Fitting a helical minibinder to a phage tail assembly chaperone

The site on this Paracoccaceae phage tail assembly chaperone poses a problem of mixed chemistry. Small nonpolar side chains and aromatic rings lie alongside exposed loop backbone and charged groups, and a binder must cover the nonpolar surface while compensating any polar atoms it shields from water. All structures and binding effects described here come from computation, not measurement.

The target sequence, possibly one domain of the protein, is: MLKIIKNPTFKTSVRVFVPVDNGQTEQTFTVEFRALTRSEAASFDAVSAEGADEFLRRIVVGWEGAVDSDGDAFEYSAANLDTLIDIPFVRQALTTAYFSATSGVKAAKRGN

The starting binder, of 63 residues, is: SSQEDLDDYIWSQFLYGIFQLNNILQQLKAEGASEEEIEIVREMMEILNRAKKKFERLEEERQ

In silico complex, binder last:
């Protein structure tokens, strides 16, 4: 049986380096990303703030292990995603994790 | 094919670089960086974007 998946989803651990007094601390959560085709990724205006936001909204389709300041689950939703991508060290971590996972798979195969 | 895999890898690195420069730009604005610092990052993004488009044209010519 052939199963063709244009936009597979995958889960990866995202390392977030959160600023604290005199340094930073590493926190992690599990994010589910949607892998885009090259043509889909190319459709975003990567040099604009709006295009970068739209890209992140397209690739992030779920998460686990996020909590708010009260310790309650910070559930995946469109509104909560907008909250996360507005935080500079979070949006940088999401971007790094996505490209590392999608490029790292090819790099690992190339090295094998 | 190995050439298509390499082309896709290079292209993805351009895109990654542009998005991360965009993220850095947003951080600089949030931290109150000078307009000069902000413009430098914006220029870097635009140069990298032009390089990506040139790479795409070279790929097209090869196909």
């Amino acid at each position: 049986m052939l199963k063709i998946i244009k936009n597979p989803t995958f889960k990866t651990s995202v390392r977030v380096f959160v600023p604290v007094d005199n340094g930073q601390t590493e926190q992690t959560f599990t994010v589910e990303f949607r892998a885009l085709t090259r043509s889909e990724a190319a459709s975003f205006d990567a040099v604009s703030a709006e295009g970068a936001d739209e890209f992140l909204r397209r690739i992030v389709v779920g998460w686990e292990g996020a909590v708010d300041s009260d310790g309650d689950a910070f559930e995946y939703s469109a509104a909560n995603l907008d909250t996360l991508i507005d935080i500079p060290f979070v949006r940088q971590a999401l971007t790094t994790a996505y490209f590392s996972a999608t490029s790292g798979v090819k790099a690992a195969k190339r090295g094998n | 094919s190995s050439q298509e895999d390499l082309d896709d890898y290079i292209w993805s690195q351009f895109l990654y670089g542009i998005f991360q420069l965009n993220n850095i730009l947003q951080q600089l604005k949030a931290e109150g960086a000078s307009e000069e610092e902000i413009e430098i990052v914006r220029e870097m993004m635009e140069i990298l974007n032009r390089a990506k488009k040139k790479f795409e044209r070279l790929e097209e010519e090869r196909q």

The binder's first helix makes most of the contacts. Each round mutates the baseline, the best design so far. Mutations always refer to the binder.

Round 1 tests M45F+E59K in the second helix, where Met45 rests against target Val47 and Glu59 forms a salt bridge with target Arg38. The predicted advantage goes to the baseline, by a wide margin. Phe45 still touches the valine, but Lys59 puts positive charge beside the arginine, and binder Gln20 loses its contacts. Repulsion is a plausible cause, although the two mutations cannot be separated.

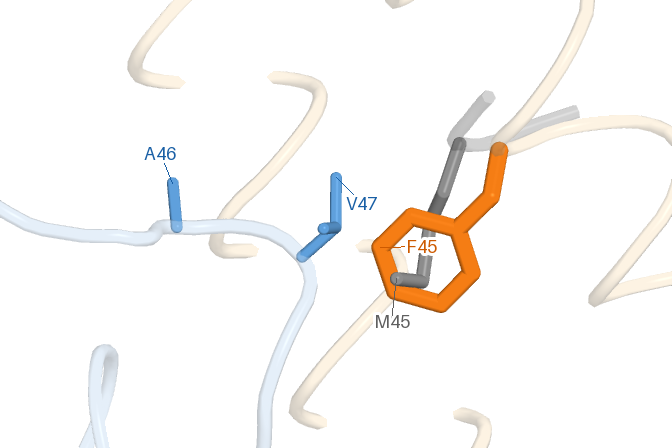
M45F near target Ala46 and Val47, with the old side chain gray, the new one orange and target residues blue. Here and below, any dashes link polar atoms that lie close in one sampled model; only those that persist from model to model count as bonds in the text.

Round 2 tests S12T+Q20M. Ser12 hydrogen-bonds to target Ser103, while Gln20 bonds to target Thr96 and the Gln92 backbone and lies against Thr95. Should the binder carry this pair, its predicted affinity holds steady. Thr12 now touches target Phe99, and Met20 keeps only the Thr95 contact. The lost hydrogen bonds may be worth little, or nonpolar contact may replace them.

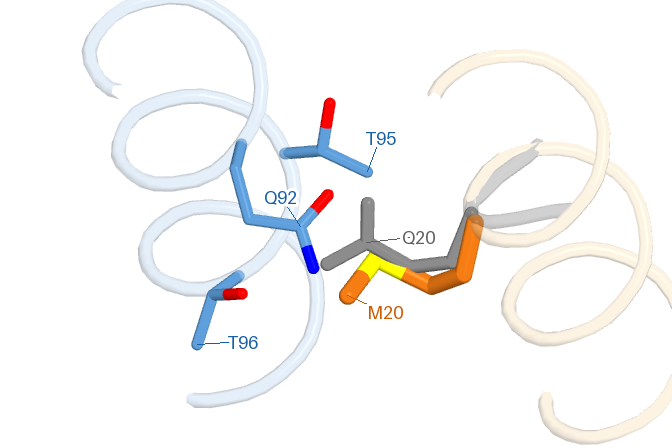
Q20M beside target Gln92, Thr95 and Thr96.

Round 3 tests D5S+L15K. Asp5 pairs with target Lys106, and Leu15 sits against target Ala41 and Phe99. The change likely makes a much looser binder. Ser5 finds no lasting partner, while Lys15 touches target Ala46 and Phe99 and bonds to the backbone of Ala41 and Phe44. Those bonds probably cannot repay the cost of bringing a charge into nonpolar surroundings, and the lost salt bridge may add to it.

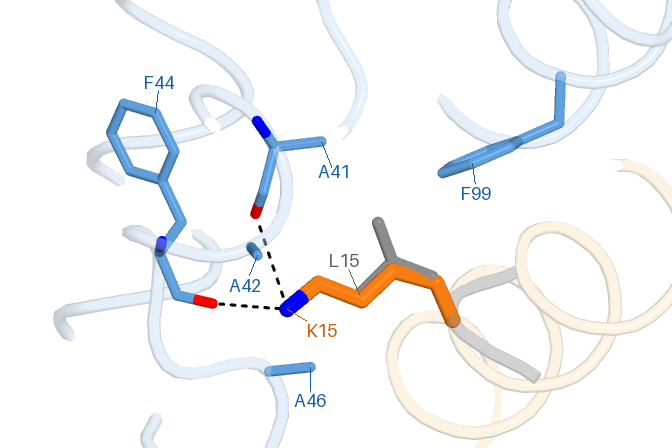
L15K among target Ala41, Phe44, Ala46 and Phe99.

Round 4 tests I18N+F19Y. Ile18 covers target Ala46 and Val47, and Phe19 nestles among target Ala46, Ala52, Phe55 and Phe99. In a word, the prediction is worse. Tyr19 keeps all four neighbors, but Asn18 retains only the valine. Both mutations add polar groups to a nonpolar patch, so either could be responsible.

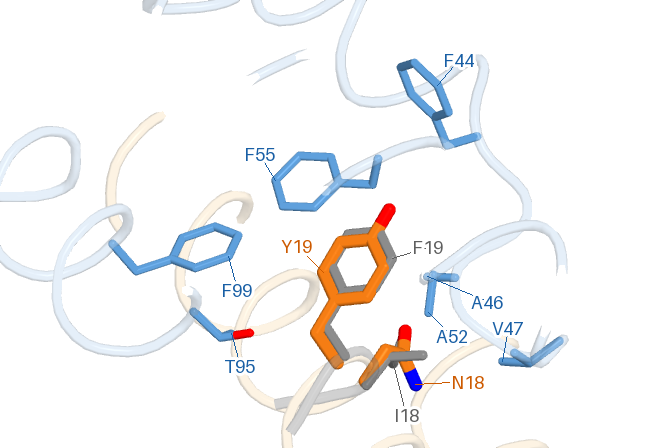
I18N+F19Y with target Ala46, Val47, Ala52, Phe55 and Phe99.

Round 5 tests F19K+Q26I, replacing the same ring and a glutamine that hydrogen-bonds to target Arg91. The baseline has a large predicted advantage. Lys19 reaches target Phe55 and Phe99 but neither alanine, and Ile26 merely leans on Arg91. A flexible, charged chain is probably a poor substitute for a ring in this pocket.

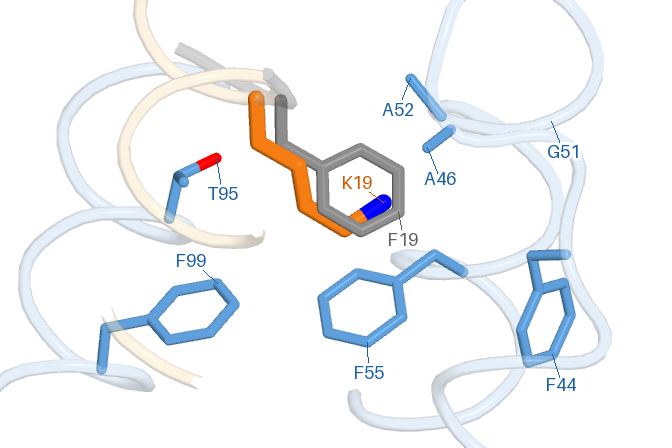
F19K among target Ala46, Ala52, Phe55 and Phe99.

Round 6 tests D7E+Y16M. Asp7 only grazes target Arg38, whereas Tyr16 lies across target Thr95, Thr96 and Phe99 and hydrogen-bonds to Thr96. With these mutations, affinity is expected to fall. Glu7 makes no lasting contact, and Met16 touches only the phenylalanine. Losing the tyrosine's broad face and hydroxyl is the likelier explanation.

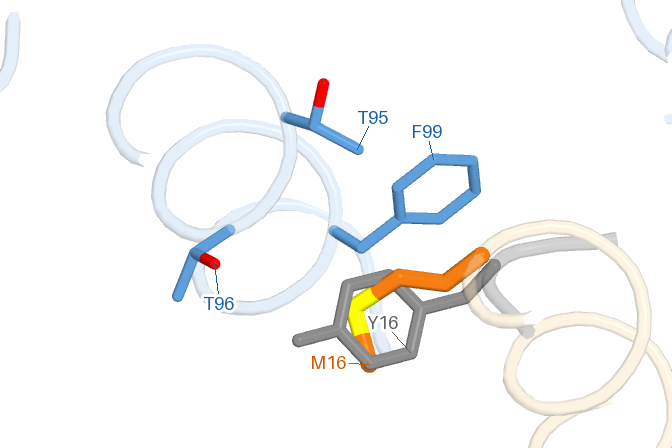
Y16M against target Thr95, Thr96 and Phe99.

Round 7 tests S12L+L15V, changing the serine bonded to target Ser103 and the leucine between target Ala41 and Phe99. The modelled result is a looser binder. Leu12 touches target Phe99 and Ser103, but Val15 no longer reaches Ala41, and binder Tyr16 loses its hydrogen bond. Shifting bulk from position 15 to position 12 may seat the helix less well.

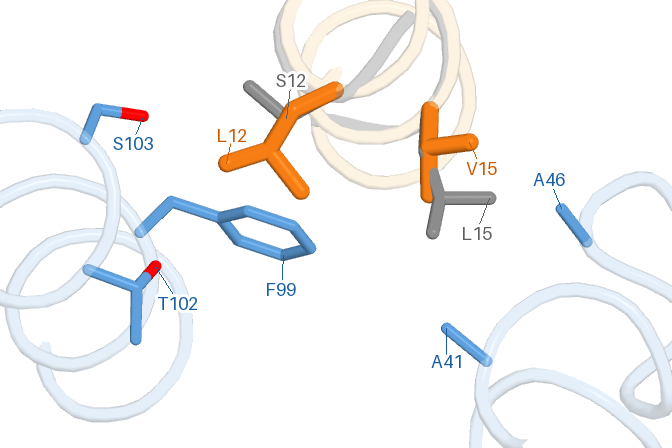
S12L+L15V near target Ala41, Phe99 and Ser103.

Round 8 tests D5E+I18L. Asp5 bridges to target Lys106, and Ile18 spans target Ala46 and Val47. The computed verdict is neutral. Glu5 loses the bridge, and Leu18 keeps only the alanine. This suggests that the bridge is dispensable, making Lys15 the stronger suspect in round 3, and that position 18 tolerates a similar hydrophobe.

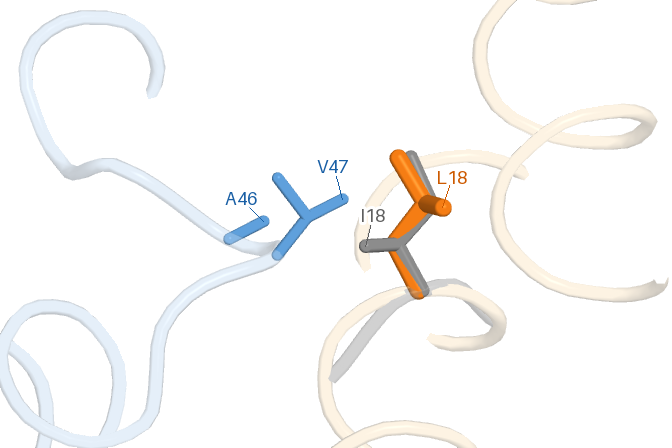
I18L beside target Ala46 and Val47.

Round 9 tests W11H+F19N. Trp11 covers target Arg38, Ala41 and Ala42, and Phe19 occupies its nonpolar pocket. Predicted binding strongly favors the baseline. The variant has no reliably modelled position on the target, so its contacts cannot be read. Shrinking two aromatic side chains into more polar ones presumably removes too much buried surface.

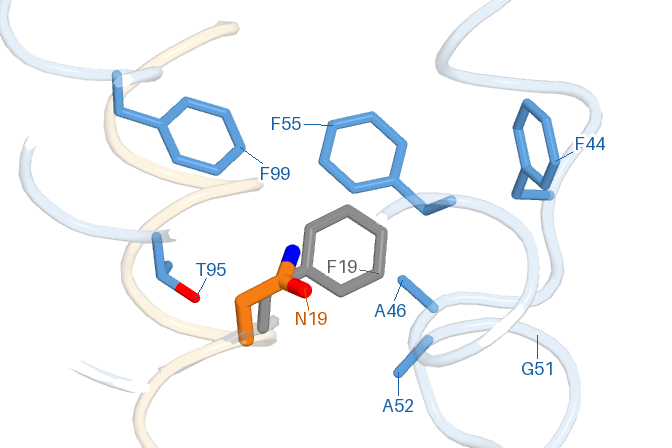
F19N with target Ala46, Ala52, Phe55 and Phe99.

Round 10 tests L15F+Q26L. Leu15 touches target Ala41 and Phe99, and Gln26 bonds to target Arg91. Should the binder carry both mutations, its computed affinity stays about level. Phe15 adds target Ala46 and Phe55, while Leu26 rests on Arg91 without a bond. Binder Phe19 shifts away from Ala46, and Tyr16 loses its hydrogen bond, so gains and losses may cancel.

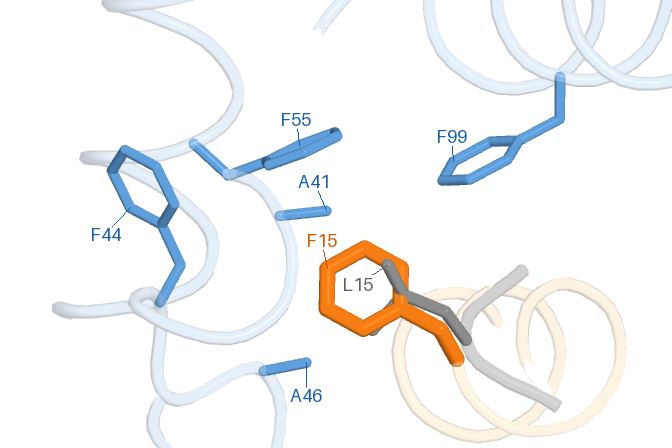
L15F among target Ala41, Ala46, Phe55 and Phe99.

Round 11 tests F19I+N23Q. Phe19 has four nonpolar neighbors, and Asn23 hydrogen-bonds to target Arg91 and Thr95. The pair likely loosens binding. Ile19 misses target Ala46 and Ala52, and Gln23 trades both bonds for one to the target Pro88 backbone. Shape and reach seem to matter even when chemical character is conserved.

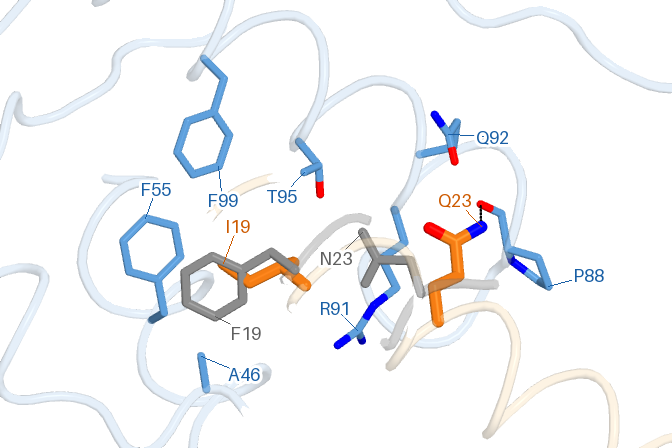
F19I+N23Q with target Phe55, Pro88, Arg91, Thr95 and Phe99.

Round 12 tests Q20E+N23R, replacing two amides whose hydrogen bonds engage target Arg91, Gln92, Thr95 and Thr96. The prediction, in short, is much worse. Glu20 hardly meets the target, and Arg23 lies against target Arg91 and Gln92 without bonding. Lost hydrogen bonds and crowded positive charges could both contribute.

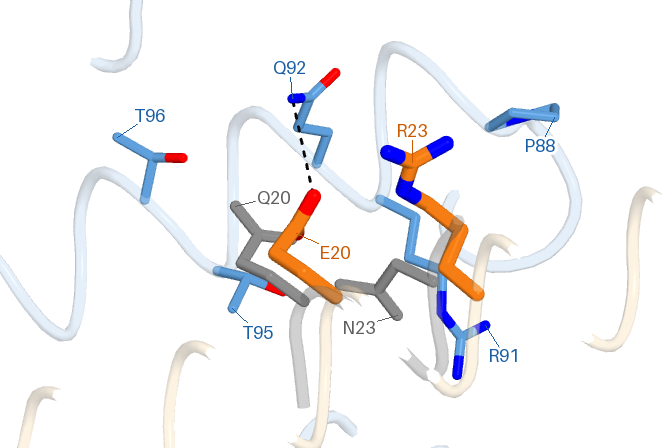
Q20E+N23R facing target Arg91, Gln92, Thr95 and Thr96.

Round 13 tests A30K+V41A, at two positions with no lasting target contact. The predicted advantage goes to the variant, which becomes the baseline. Lys30 forms a salt bridge with target Asp86, bonds to its backbone and rests on Pro88, while Ala41 of the binder stays out of contact. Extending the interface to a complementary charge is the likely benefit, though an indirect effect of V41A remains possible.

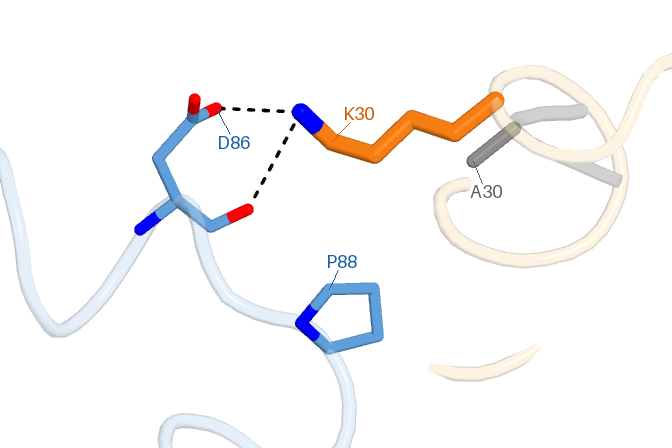
A30K near target Asp86 and Pro88.

Round 14 tests Q20N+Q26H. Gln20 engages target Gln92, Thr95 and Thr96, and Gln26 now touches target Ala49. With this pair added, predicted affinity rises, and both mutations join A30K+V41A in the baseline. Asn20 hydrogen-bonds to target Gln92. His26 bonds to target Asp86 and fits against it, Pro88 and Arg91. A compact polar ring may suit this charged corner, but neither mutation is tested alone.

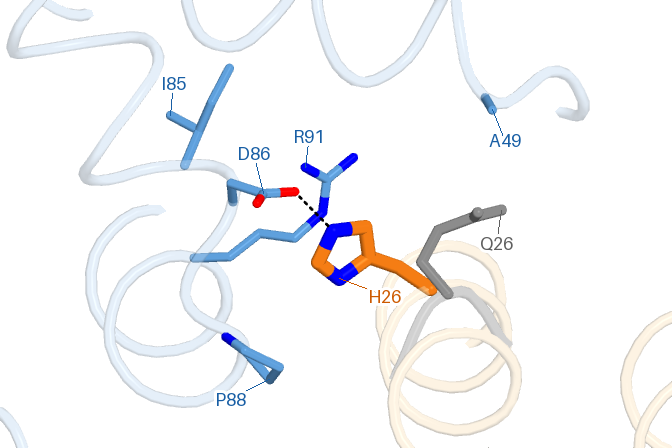
Q26H among target Ala49, Asp86, Pro88 and Arg91.

Round 15 tests L15E+E59P. Leu15 rests on target Phe99, and Glu59 pairs with target Arg38. The binder is predicted to become far looser. Glu15 still touches the phenylalanine, but Pro59 contacts nothing on the target. A poorly solvated charge, a lost salt bridge and proline's distortion of a helix are all plausible costs.

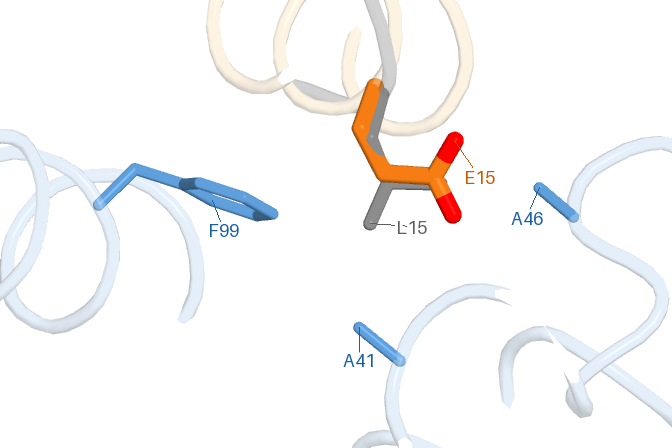
L15E near target Ala41, Ala46 and Phe99.

Round 16 tests K30E+N49L. Lys30 pairs with target Asp86 and touches Pro88, while Asn49 lies against target Val47. The computed verdict is much worse. Leu49 keeps its contact, but Glu30 disengages and binder His26 loses its bond to the aspartate. Charge reversal probably drives this end of the helix away, consistent with the reading of round 13.

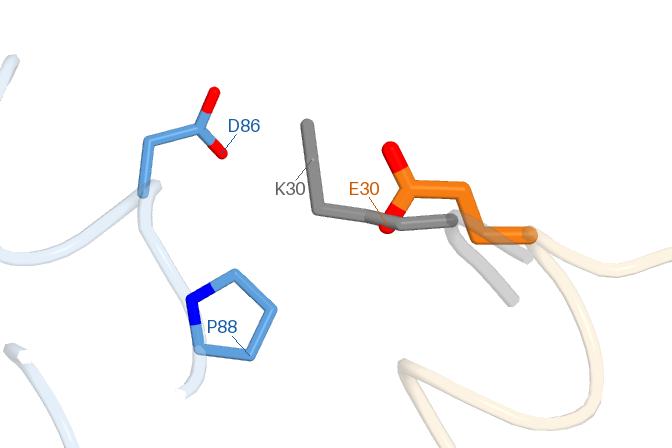
K30E near target Asp86 and Pro88.

Round 17 tests N22L+M45T. Asn22 hydrogen-bonds to the backbone of target Ala46 and Ser48 and touches Ala52, while Met45 rests on target Val47. The baseline holds a large predicted advantage. Leu22 touches target Ala46, Val47 and Ala52, and Thr45 keeps the valine contact. Leucine likely covers loop backbone without satisfying it, though threonine may also weaken the second helix.

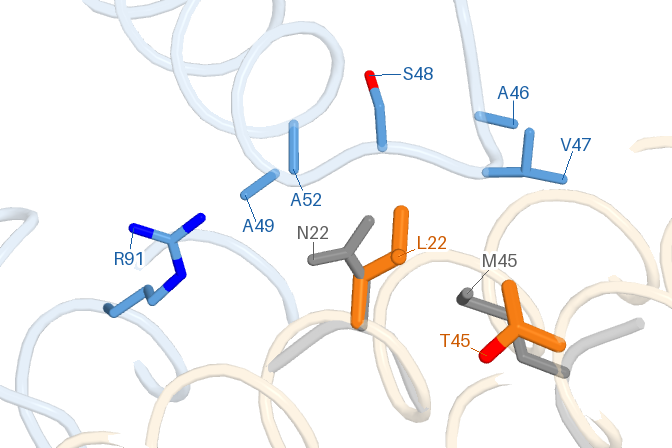
N22L+M45T around target Ala46, Val47, Ser48 and Ala52.

The best design is the round 14 variant, carrying Q20N+Q26H+A30K+V41A. It is predicted to bind better than the start, through a confidently modelled interface.

Its sequence is: SSQEDLDDYIWSQFLYGIFNLNNILHQLKKEGASEEEIEIAREMMEILNRAKKKFERLEEERQ

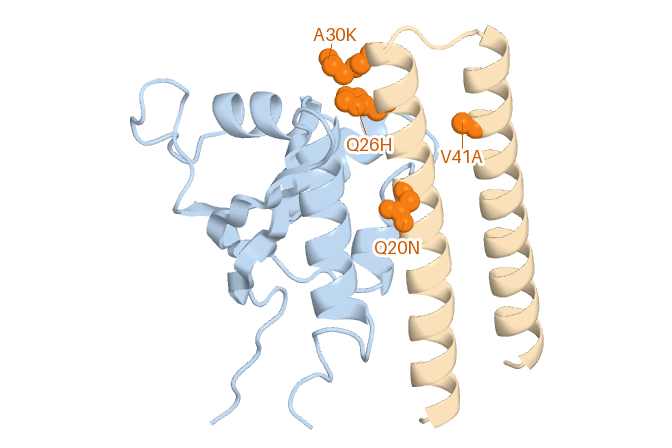
The final complex, with the target pale blue, the binder pale orange and side chains that differ from the start as orange spheres.

Because mutations come in pairs, preferences at single positions remain inferences. The predictions favor a nonpolar center, with binder Phe19 among target Ala46, Ala52, Phe55 and Phe99, supported by aromatic Trp11 and Tyr16, leucine or phenylalanine at 15, and isoleucine or leucine at 18. Beside it they favor short amides, with binder Asn22 reaching the target's loop backbone and Asn23 reaching its Arg91 and Thr95. Position 20 is more tolerant, accepting glutamine, asparagine or methionine.

At the edges, the predictions favor polar complementarity, with binder His26 and Lys30 facing target Asp86 and binder Glu59 facing target Arg38. They disfavor charges at 15 or 19, smaller replacements for the aromatic residues, a hydrophobe at 22, and like charges opposite the target's Arg38, Asp86 or Arg91.